A minibinder against a calpain-family domain

The target was a bilaterian peptidase C2 calpain domain-containing protein, or possibly a single domain of it. The site took in two exposed strand edges, a hydrophobic patch between them, and a neighbouring surface where aromatic residues lay among charged ones, mostly arginines.

Target sequence: MKSLRSCYLKSHKNNMFGLRRREETLRVVECVVIDVSLQQVYSGCKFSFSKIPTPFTHTKRINGQWKGPSAGGCGNYKDSYKHNPIYQFNLERPGPVLIELRGSRQYSVGFEMVTVSTVVEPGPAGHPKKNSGDYRCGFCYMEADHVPAGIYNVIPTTFLPKQEGPFFLDFSSATPLKVSQLQ

Starting binder, 67 residues: MRIEIIFDGELVKVKVKNDDGESVSEEKILDDDDPVFDADLELDDVDVFVFIVKDGDDYDILVNVWD

Backbone model:
């Protein structure tokens, strides 16, 4: 039985290249070692990484495709956009969320996350509309530190209409989640 | 099994190694004009996807494991 795990690491500048100023003729090779459990990360002294303290413990992989009318393209293509696949993500408790979209490297991919409803929480109201940022060839993601419990629609697209193929849409959270397909 | 990400100047190499010393790898030269590296590797029925974006001296690294 297959399982999905993901982690996000961001390097932080340290004085890595400053330490090499007197040794410019020497090549510095750094290595990051990650066990496949994604629970242990080791690096050389010249890199520092932040790892999310509560690793994603609840994951769901969706195998989908853009085909025919469902290859609707991004939001710039208003007439066809509405035909893209739509997945509904139900987050039972608030927490961090990672959403990953992987398709063919032959075209750019992206997604939107649209709030359908949220439970009332102390603090800031609602969850703002989120997306994967710039469309990227083959892969894109969105990481959010805090997502209120609630129901969200995720709309994966290629950039242009009629770009067809399979995709993985992966949902990761620190709290229980459910994913279903609306269309 | 482990994932090694090796930074050697502008060269970035992703290697997956099992406990028997077998490995698979991909590598790419990253710079500000071509800053994205995605490596899709499989070893022993474990699928490993590594996504790296260079931003100056910083890197965003995403690791996805499917086994």
């Amino acid at each position: 039985m297959k399982s999905l795990r993901s982690c996000y690491l961001k390097s932080h500048k340290n004085n890595m290249f400053g330490l090499r100023r007197r040794e410019e003729t020497l090549r510095v090779v750094e290595c990051v070692v990650i066990d496949v459990s994604l629970q242990q990360v080791y690096s050389g002294c010249k890199f520092s990484f932040s790892k999310i303290p509560t690793p994603f413990t609840h994951t769901k992989r969706i195998n989908g495709q853009w085909k025919g009318p469902s290859a609707g393209g991004c939001g710039n293509y208003k007439d066809s956009y509405k035909h893209n696949p739509i997945y509904q993500f139900n987050l039972e408790r608030p927490g961090p969320v990672l959403i990953e979209l992987r398709g063919s490297r032959q075209y750019s991919v992206g997604f939107e996350m649209v709030t359908v409803s949220t439970v009332v929480e102390p603090g800031p109201a609602g969850h703002p509309k989120k997306n994967s940022g710039d469309y990227r060839c083959g892969f894109c993601y969105m990481e959010a530190d805090h997502v209120p419990a609630g129901i969200y629609n995720v709309i994966p697209t290629t950039f242009l209409p009629k770009q067809e193929g399979p995709f993985f849409l992966d949902f990761s959270s620190a709290t229980p989640l459910k994913v279903s397909q609306l269309q | 099994m482990r994932i090694e990400i090796i930074f050697d100047g502008e060269l970035v190499k992703v290697k997956v190694k099992n406990d028997d010393g077998e490995s698979v790898s991909e590598e790419k030269i990253l710079d500000d004009d071509d800053p994205v590296f995605d490596a899709d590797l499989e070893l022993d029925d474990v699928d490993v996807f590594v996504f790296i974006v260079k931003d100056g001296d910083d890197y965003d690294i995403l690791v996805n494991v499917w086994d």

All structures here were modelled, and every effect on binding was a computational judgement of the predicted interface, with nothing measured.

The binder paired its first strand with target residues 30 to 36 and its sixth with target residues 3 to 11. Its fourth and fifth strands faced target Arg102, Arg105, Phe139 and Tyr141. Each mutant was made from the best design so far, called the parent, and all mutations were in the binder.

Leu62→Phe/Val63→Leu, in the sixth strand, ranked about level with the parent. Phe62 kept the leucine's contacts with target Glu100 and Phe139 and exchanged Leu98 for Tyr8 and Tyr141, while Leu63 reached target Ile34. Other contacts came and went, including the loss of binder Ile61 from target Leu9. The larger side chains apparently redistributed the packing without improving it, and neither was kept.

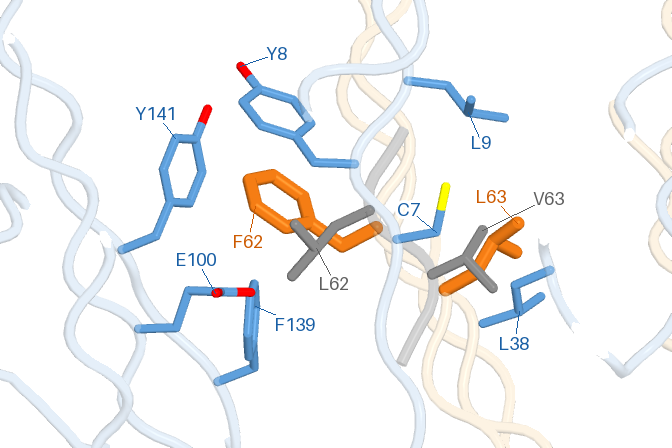
Leu62→Phe/Val63→Leu, with old side chains in gray, new ones in orange, and target residues including Cys7, Tyr8, Phe139 and Tyr141 in blue. Dashes in these pictures mark polar contacts in a single prediction; a bond that most other predictions lack is treated as absent in the text.

Phe49→Trp, in the fifth strand, came out behind in the prediction. The phenylalanine had rested against target Arg102 and Phe139. The bulkier indole may have fitted poorly there, although the mutant could not be placed reliably enough to tell.

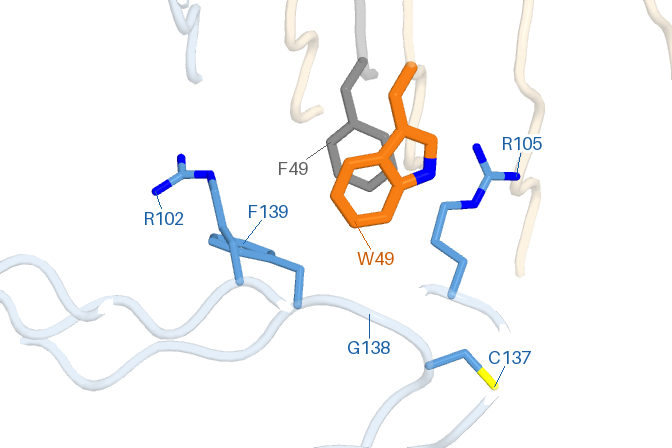
Phe49→Trp beside target Arg102, Arg105 and Phe139.

Ile3→Phe, in the first strand, was expected to reduce affinity. Ile3 had paired its backbone with target Ile34 and laid its side chain on Val36. The mutant's contacts were uncertain, but since both residues are hydrophobic, the shape of the ring was a plausible cause.

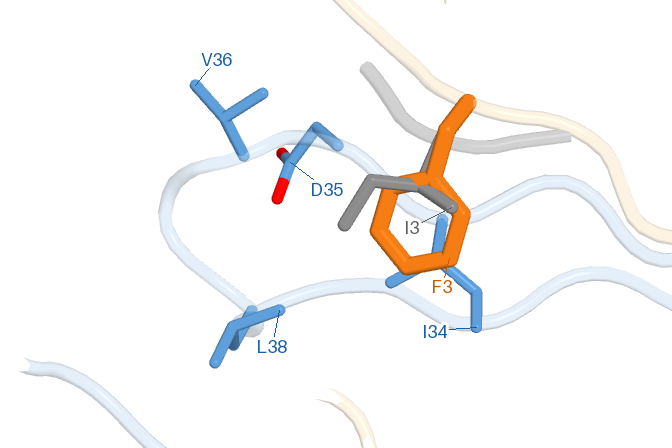
Ile3→Phe with target Ile34, Val36 and Leu38.

With Asp40→Ala, in the fourth strand, predicted binding was weaker. The aspartate had formed a salt bridge with target Arg102, which alanine cannot make, and no dependable binding mode emerged. In this parent, a carboxylate seemed useful against that basic surface.

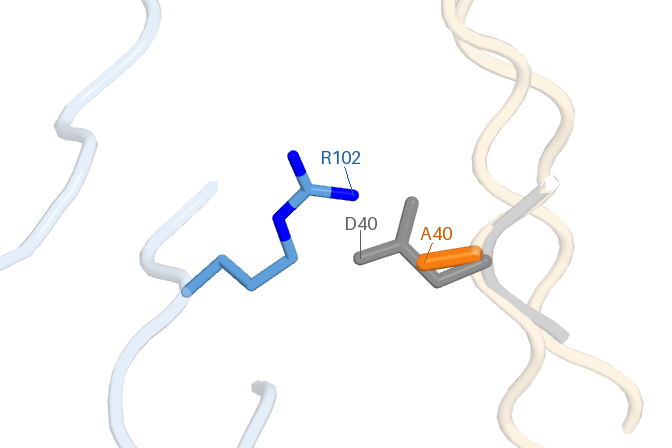
Asp40→Ala near target Arg102, with the mutant laid onto the parent's pose.

Phe51→Arg/Asn64→Gln, in the fifth and sixth strands, ranked higher and became the parent. Phe51 had lain against target Phe139 and Tyr141, whereas Arg51 made a salt bridge with the nearby Glu143. Gln64 kept the asparagine's hydrogen bonds to target Ser6 and Glu100, dropped those to Arg61 and Asp170, and leaned on Ser6. Elsewhere, binder Phe7 gained contacts with target Val32 and Phe49, while binder Asp38 let go of target Arg105. The new charge pair was an attractive explanation, but neither mutation could be credited alone.

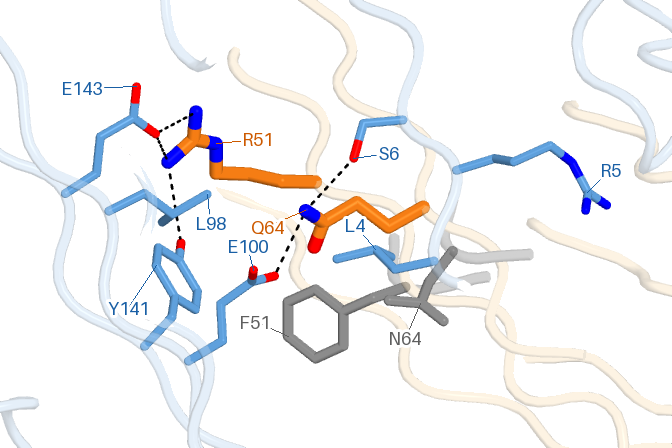
Phe51→Arg/Asn64→Gln with target Ser6, Glu100, Tyr141 and Glu143.

Asp40→Glu was far less likely to bind, by the model. In the new parent, Asp40 bridged target Arg102 and Arg105 and also made a backbone hydrogen bond to Arg105. Glutamate preserved the charge, yet the mutant had no well-defined pose. Taken with the alanine result, this suggested that the reach of the acid mattered as well as its presence.

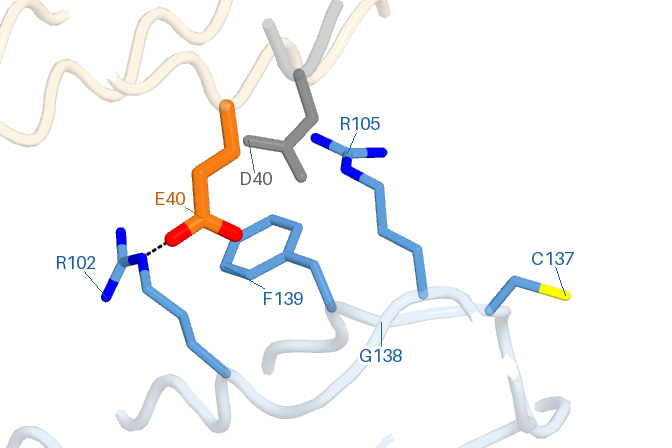
Asp40→Glu beside target Arg102, Arg105 and Phe139.

Phe7→Arg/Pro35→Leu, in the first strand and a loop, came out far behind in the prediction. Phe7 had paired with the backbone of target Glu30 and nestled against target Val32, Phe47 and Phe49, while Pro35 had no consistent contact. The mutant's placement was unreliable. Putting a charge into that hydrophobic patch was the likelier problem, though losing the proline could also have altered the binder's loop.

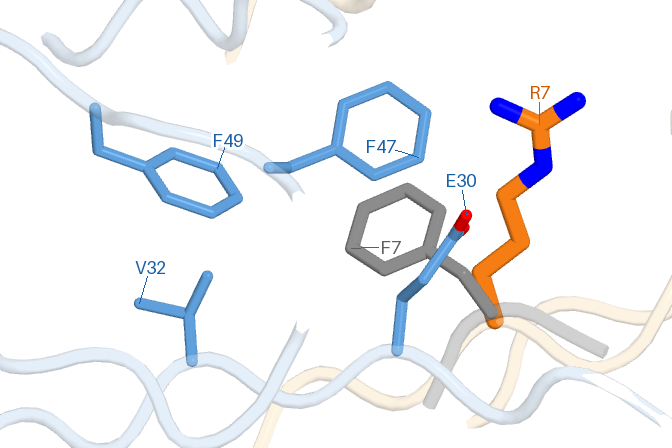
Phe7→Arg with target Glu30, Val32, Phe47 and Phe49.

Phe49→Glu was expected to reduce affinity sharply. In this parent the binder's ring covered target Phe139 and Tyr141, and without it the model found no convincing complex. This parent may have depended on that nonpolar cover, which a carboxylate would supply poorly.

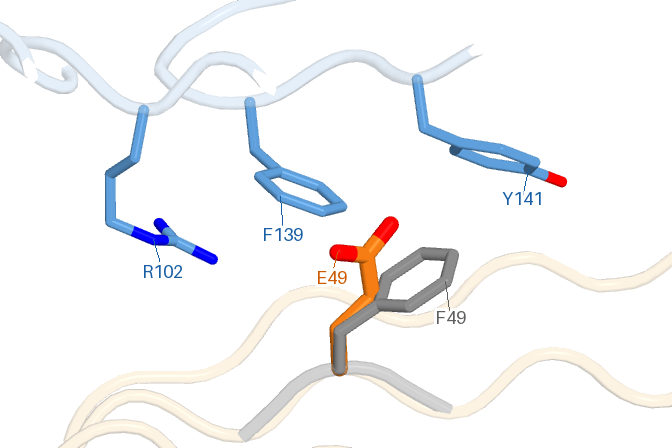
Phe49→Glu near target Arg102, Phe139 and Tyr141, with the mutant laid onto the parent's pose.

Asp45→Ser, in a loop, left predicted binding essentially unchanged and was not kept. Serine retained the backbone hydrogen bond to target Lys2 but lost the salt bridge to it. That charge pair seemed dispensable, as exposed ones often are.

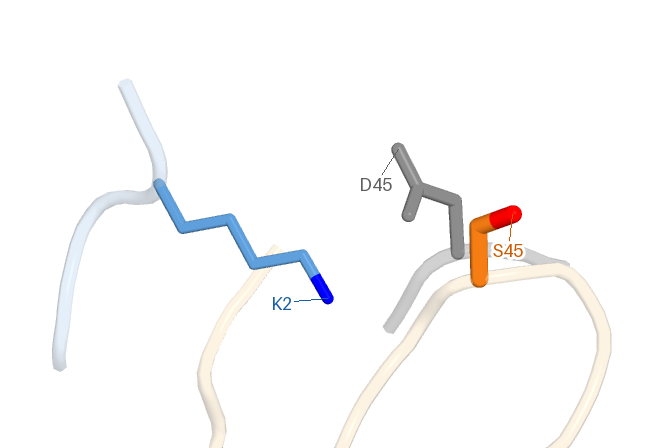
Asp45→Ser next to target Lys2.

Ile3→Arg/Phe49→Met ranked far lower. The two binder residues had touched target Val36 and the Phe139 and Tyr141 rings, respectively, and their replacements could not be located with confidence. Nonpolar packing may have suffered in both places, but the effects could not be separated.

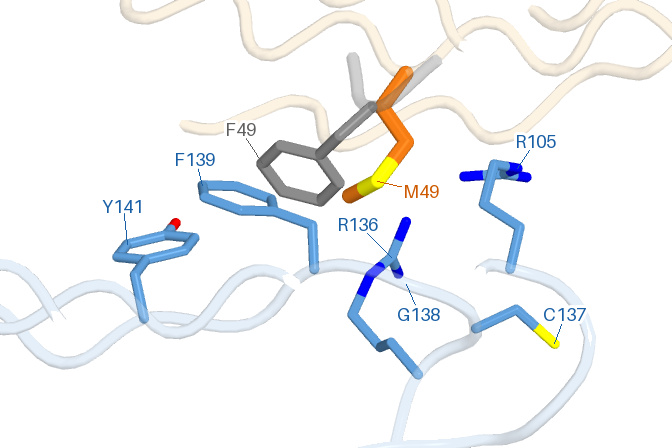
Phe49→Met with target Arg105, Arg136, Phe139 and Tyr141.

For Leu62→Asn, predicted binding was much weaker. Leu62 had sat against target Tyr8, in the middle of the paired sixth strand, and the mutant gave no trustworthy pose. Asparagine is polar and a poor strand former, so it may have cost both packing and backbone geometry that the earlier phenylalanine could preserve.

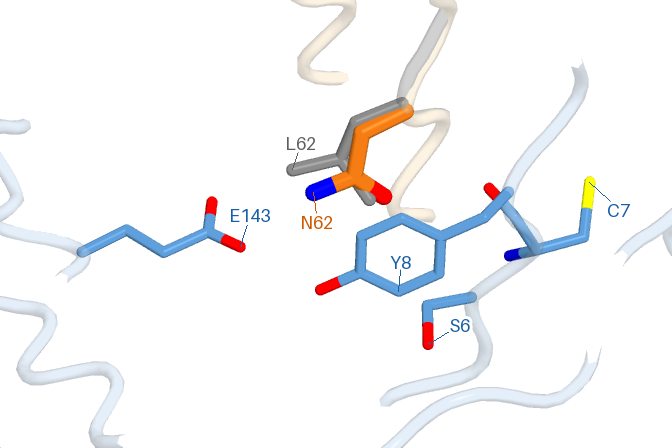
Leu62→Asn beside target Ser6, Cys7, Tyr8 and Glu143.

Asp67→Asn, at the binder's C terminus, was much less likely to bind, by the model. Asp67 had paired with the backbone of target Ser3 and formed a salt bridge with Arg5. The new contacts were unresolved, but an amide is nearly the same size as the acid, which pointed to the lost charge.

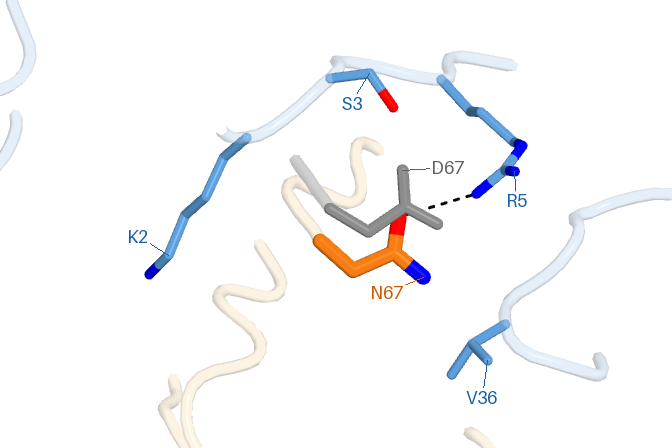
Asp67→Asn with target Lys2, Ser3 and Arg5.

Met1→Arg/Leu62→Ile fell far behind in the prediction. Met1, just before the first strand, had made backbone and side-chain contact with target Val36, and Leu62 had met target Tyr8. With no reliable structure for the mutant, either a charge beside the valine or a differently branched side chain at position 62 could have been responsible.

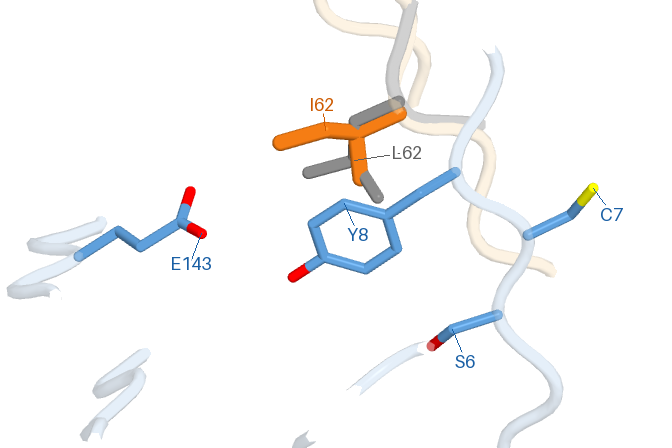
Leu62→Ile beside target Ser6, Cys7, Tyr8 and Glu143.

Asp38→Met, in the fourth strand, was expected to enhance affinity greatly and was carried forward. The aspartate had formed a salt bridge with target Arg136 and had both touched and hydrogen-bonded to Tyr141. Methionine instead lay across target Phe139 and Tyr141, with a backbone hydrogen bond to Arg105. Binder Glu26 gained a salt bridge to target Arg105, and binder Val36 and Ile3 met target Arg136 and Ile34, respectively. Losses included the bridge from binder Asp40 to target Arg102. A flexible hydrophobic chain probably suited the two rings better than an acid had.

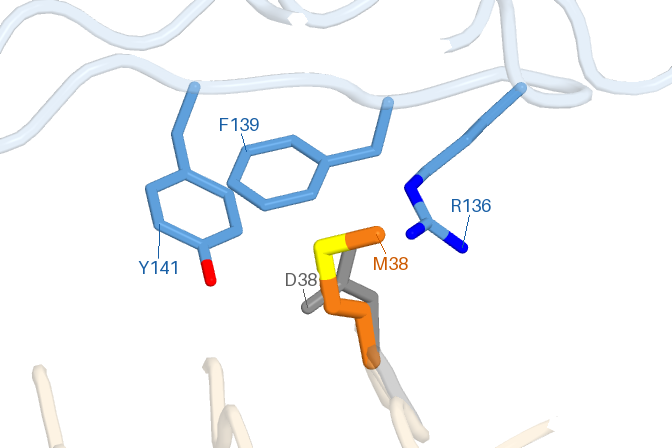
Asp38→Met with target Arg136, Phe139 and Tyr141, the old binder laid onto the new pose.

Asp45→Ser/Phe49→Glu ranked about the same as this new parent and was not adopted. Ser45 again lost only the salt bridge to target Lys2. Glu49 gave up the ring's contact with target Phe139 and bridged Arg61 and Arg102, although it came close to the like charge of target Asp170. The same glutamate had been very costly in the earlier prediction. Perhaps Met38 now covered target Phe139, helped in this mutant by Arg51, and freed position 49 to engage the arginines, though a contribution from Ser45 could not be excluded.

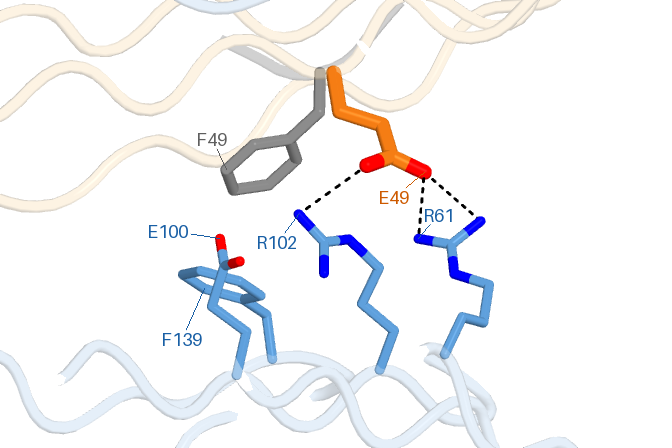
Phe49→Glu among target Arg61, Glu100, Arg102 and Phe139.

With Met38→Asp/Gln64→Asn, predicted binding was far weaker. Asp38 returned to target Arg136 and Tyr141 and no longer touched Phe139, while binder Glu26 and Val36 lost their contacts. Asn64 hydrogen-bonded to target Ser6 and Glu100, where the glutamine had reached Glu100 and Arg102. Binder Asp40 regained its arginine salt bridges, evidently without compensating. Since Met38 alone had brought a large predicted gain, its removal probably explained much of the drop, leaving the role of position 64 open.

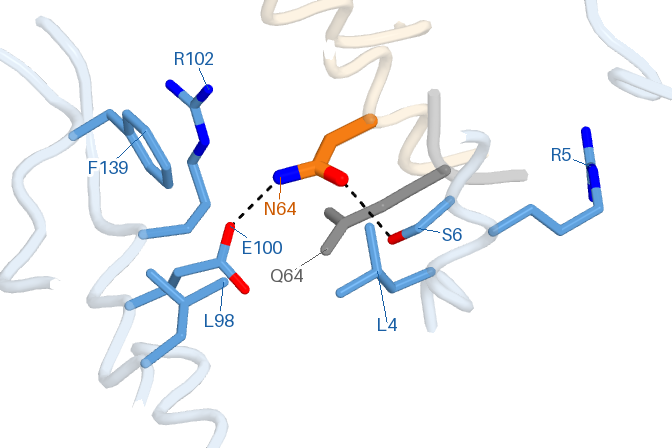
Gln64→Asn with target Leu4, Ser6, Glu100 and Arg102.

The best design overall carried Asp38→Met/Phe51→Arg/Asn64→Gln. It ranked far higher than the starting binder, and its interface was predicted with confidence.

Final binder sequence: MRIEIIFDGELVKVKVKNDDGESVSEEKILDDDDPVFMADLELDDVDVFVRIVKDGDDYDILVQVWD

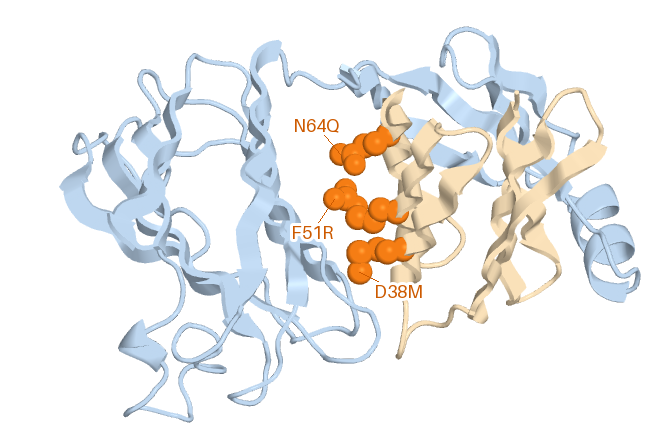
The final complex, with the target in pale blue, the binder in pale orange, and the side chains changed by Asp38→Met/Phe51→Arg/Asn64→Gln as orange spheres.

The predictions favored a binder that paired with both target strand edges and backed those hydrogen bonds with hydrophobic side chains. On one edge these were binder Met1 and Ile3 against target Val36, and binder Phe7 against target Phe47 and Phe49. On the other, they favored leucine at position 62 against target Tyr8, with phenylalanine tolerated in one double mutant, and an acid at position 67 for target Arg5.

The clearest predicted gain came from methionine at position 38, over target Phe139 and Tyr141. Binder Arg51, facing target Glu143, and Gln64, facing target Glu100, were favored as a pair. Binder position 49 did best as phenylalanine, accepting glutamate only alongside Met38 and Ser45, and position 45 needed no charge. Aspartate was preferred to alanine or glutamate at position 40, at least before Met38 arrived. The predictions argued against larger rings at positions 3 and 49, asparagine at 62 or 67 and, on the less certain evidence of double mutants, arginine at the hydrophobic positions 1, 3 and 7.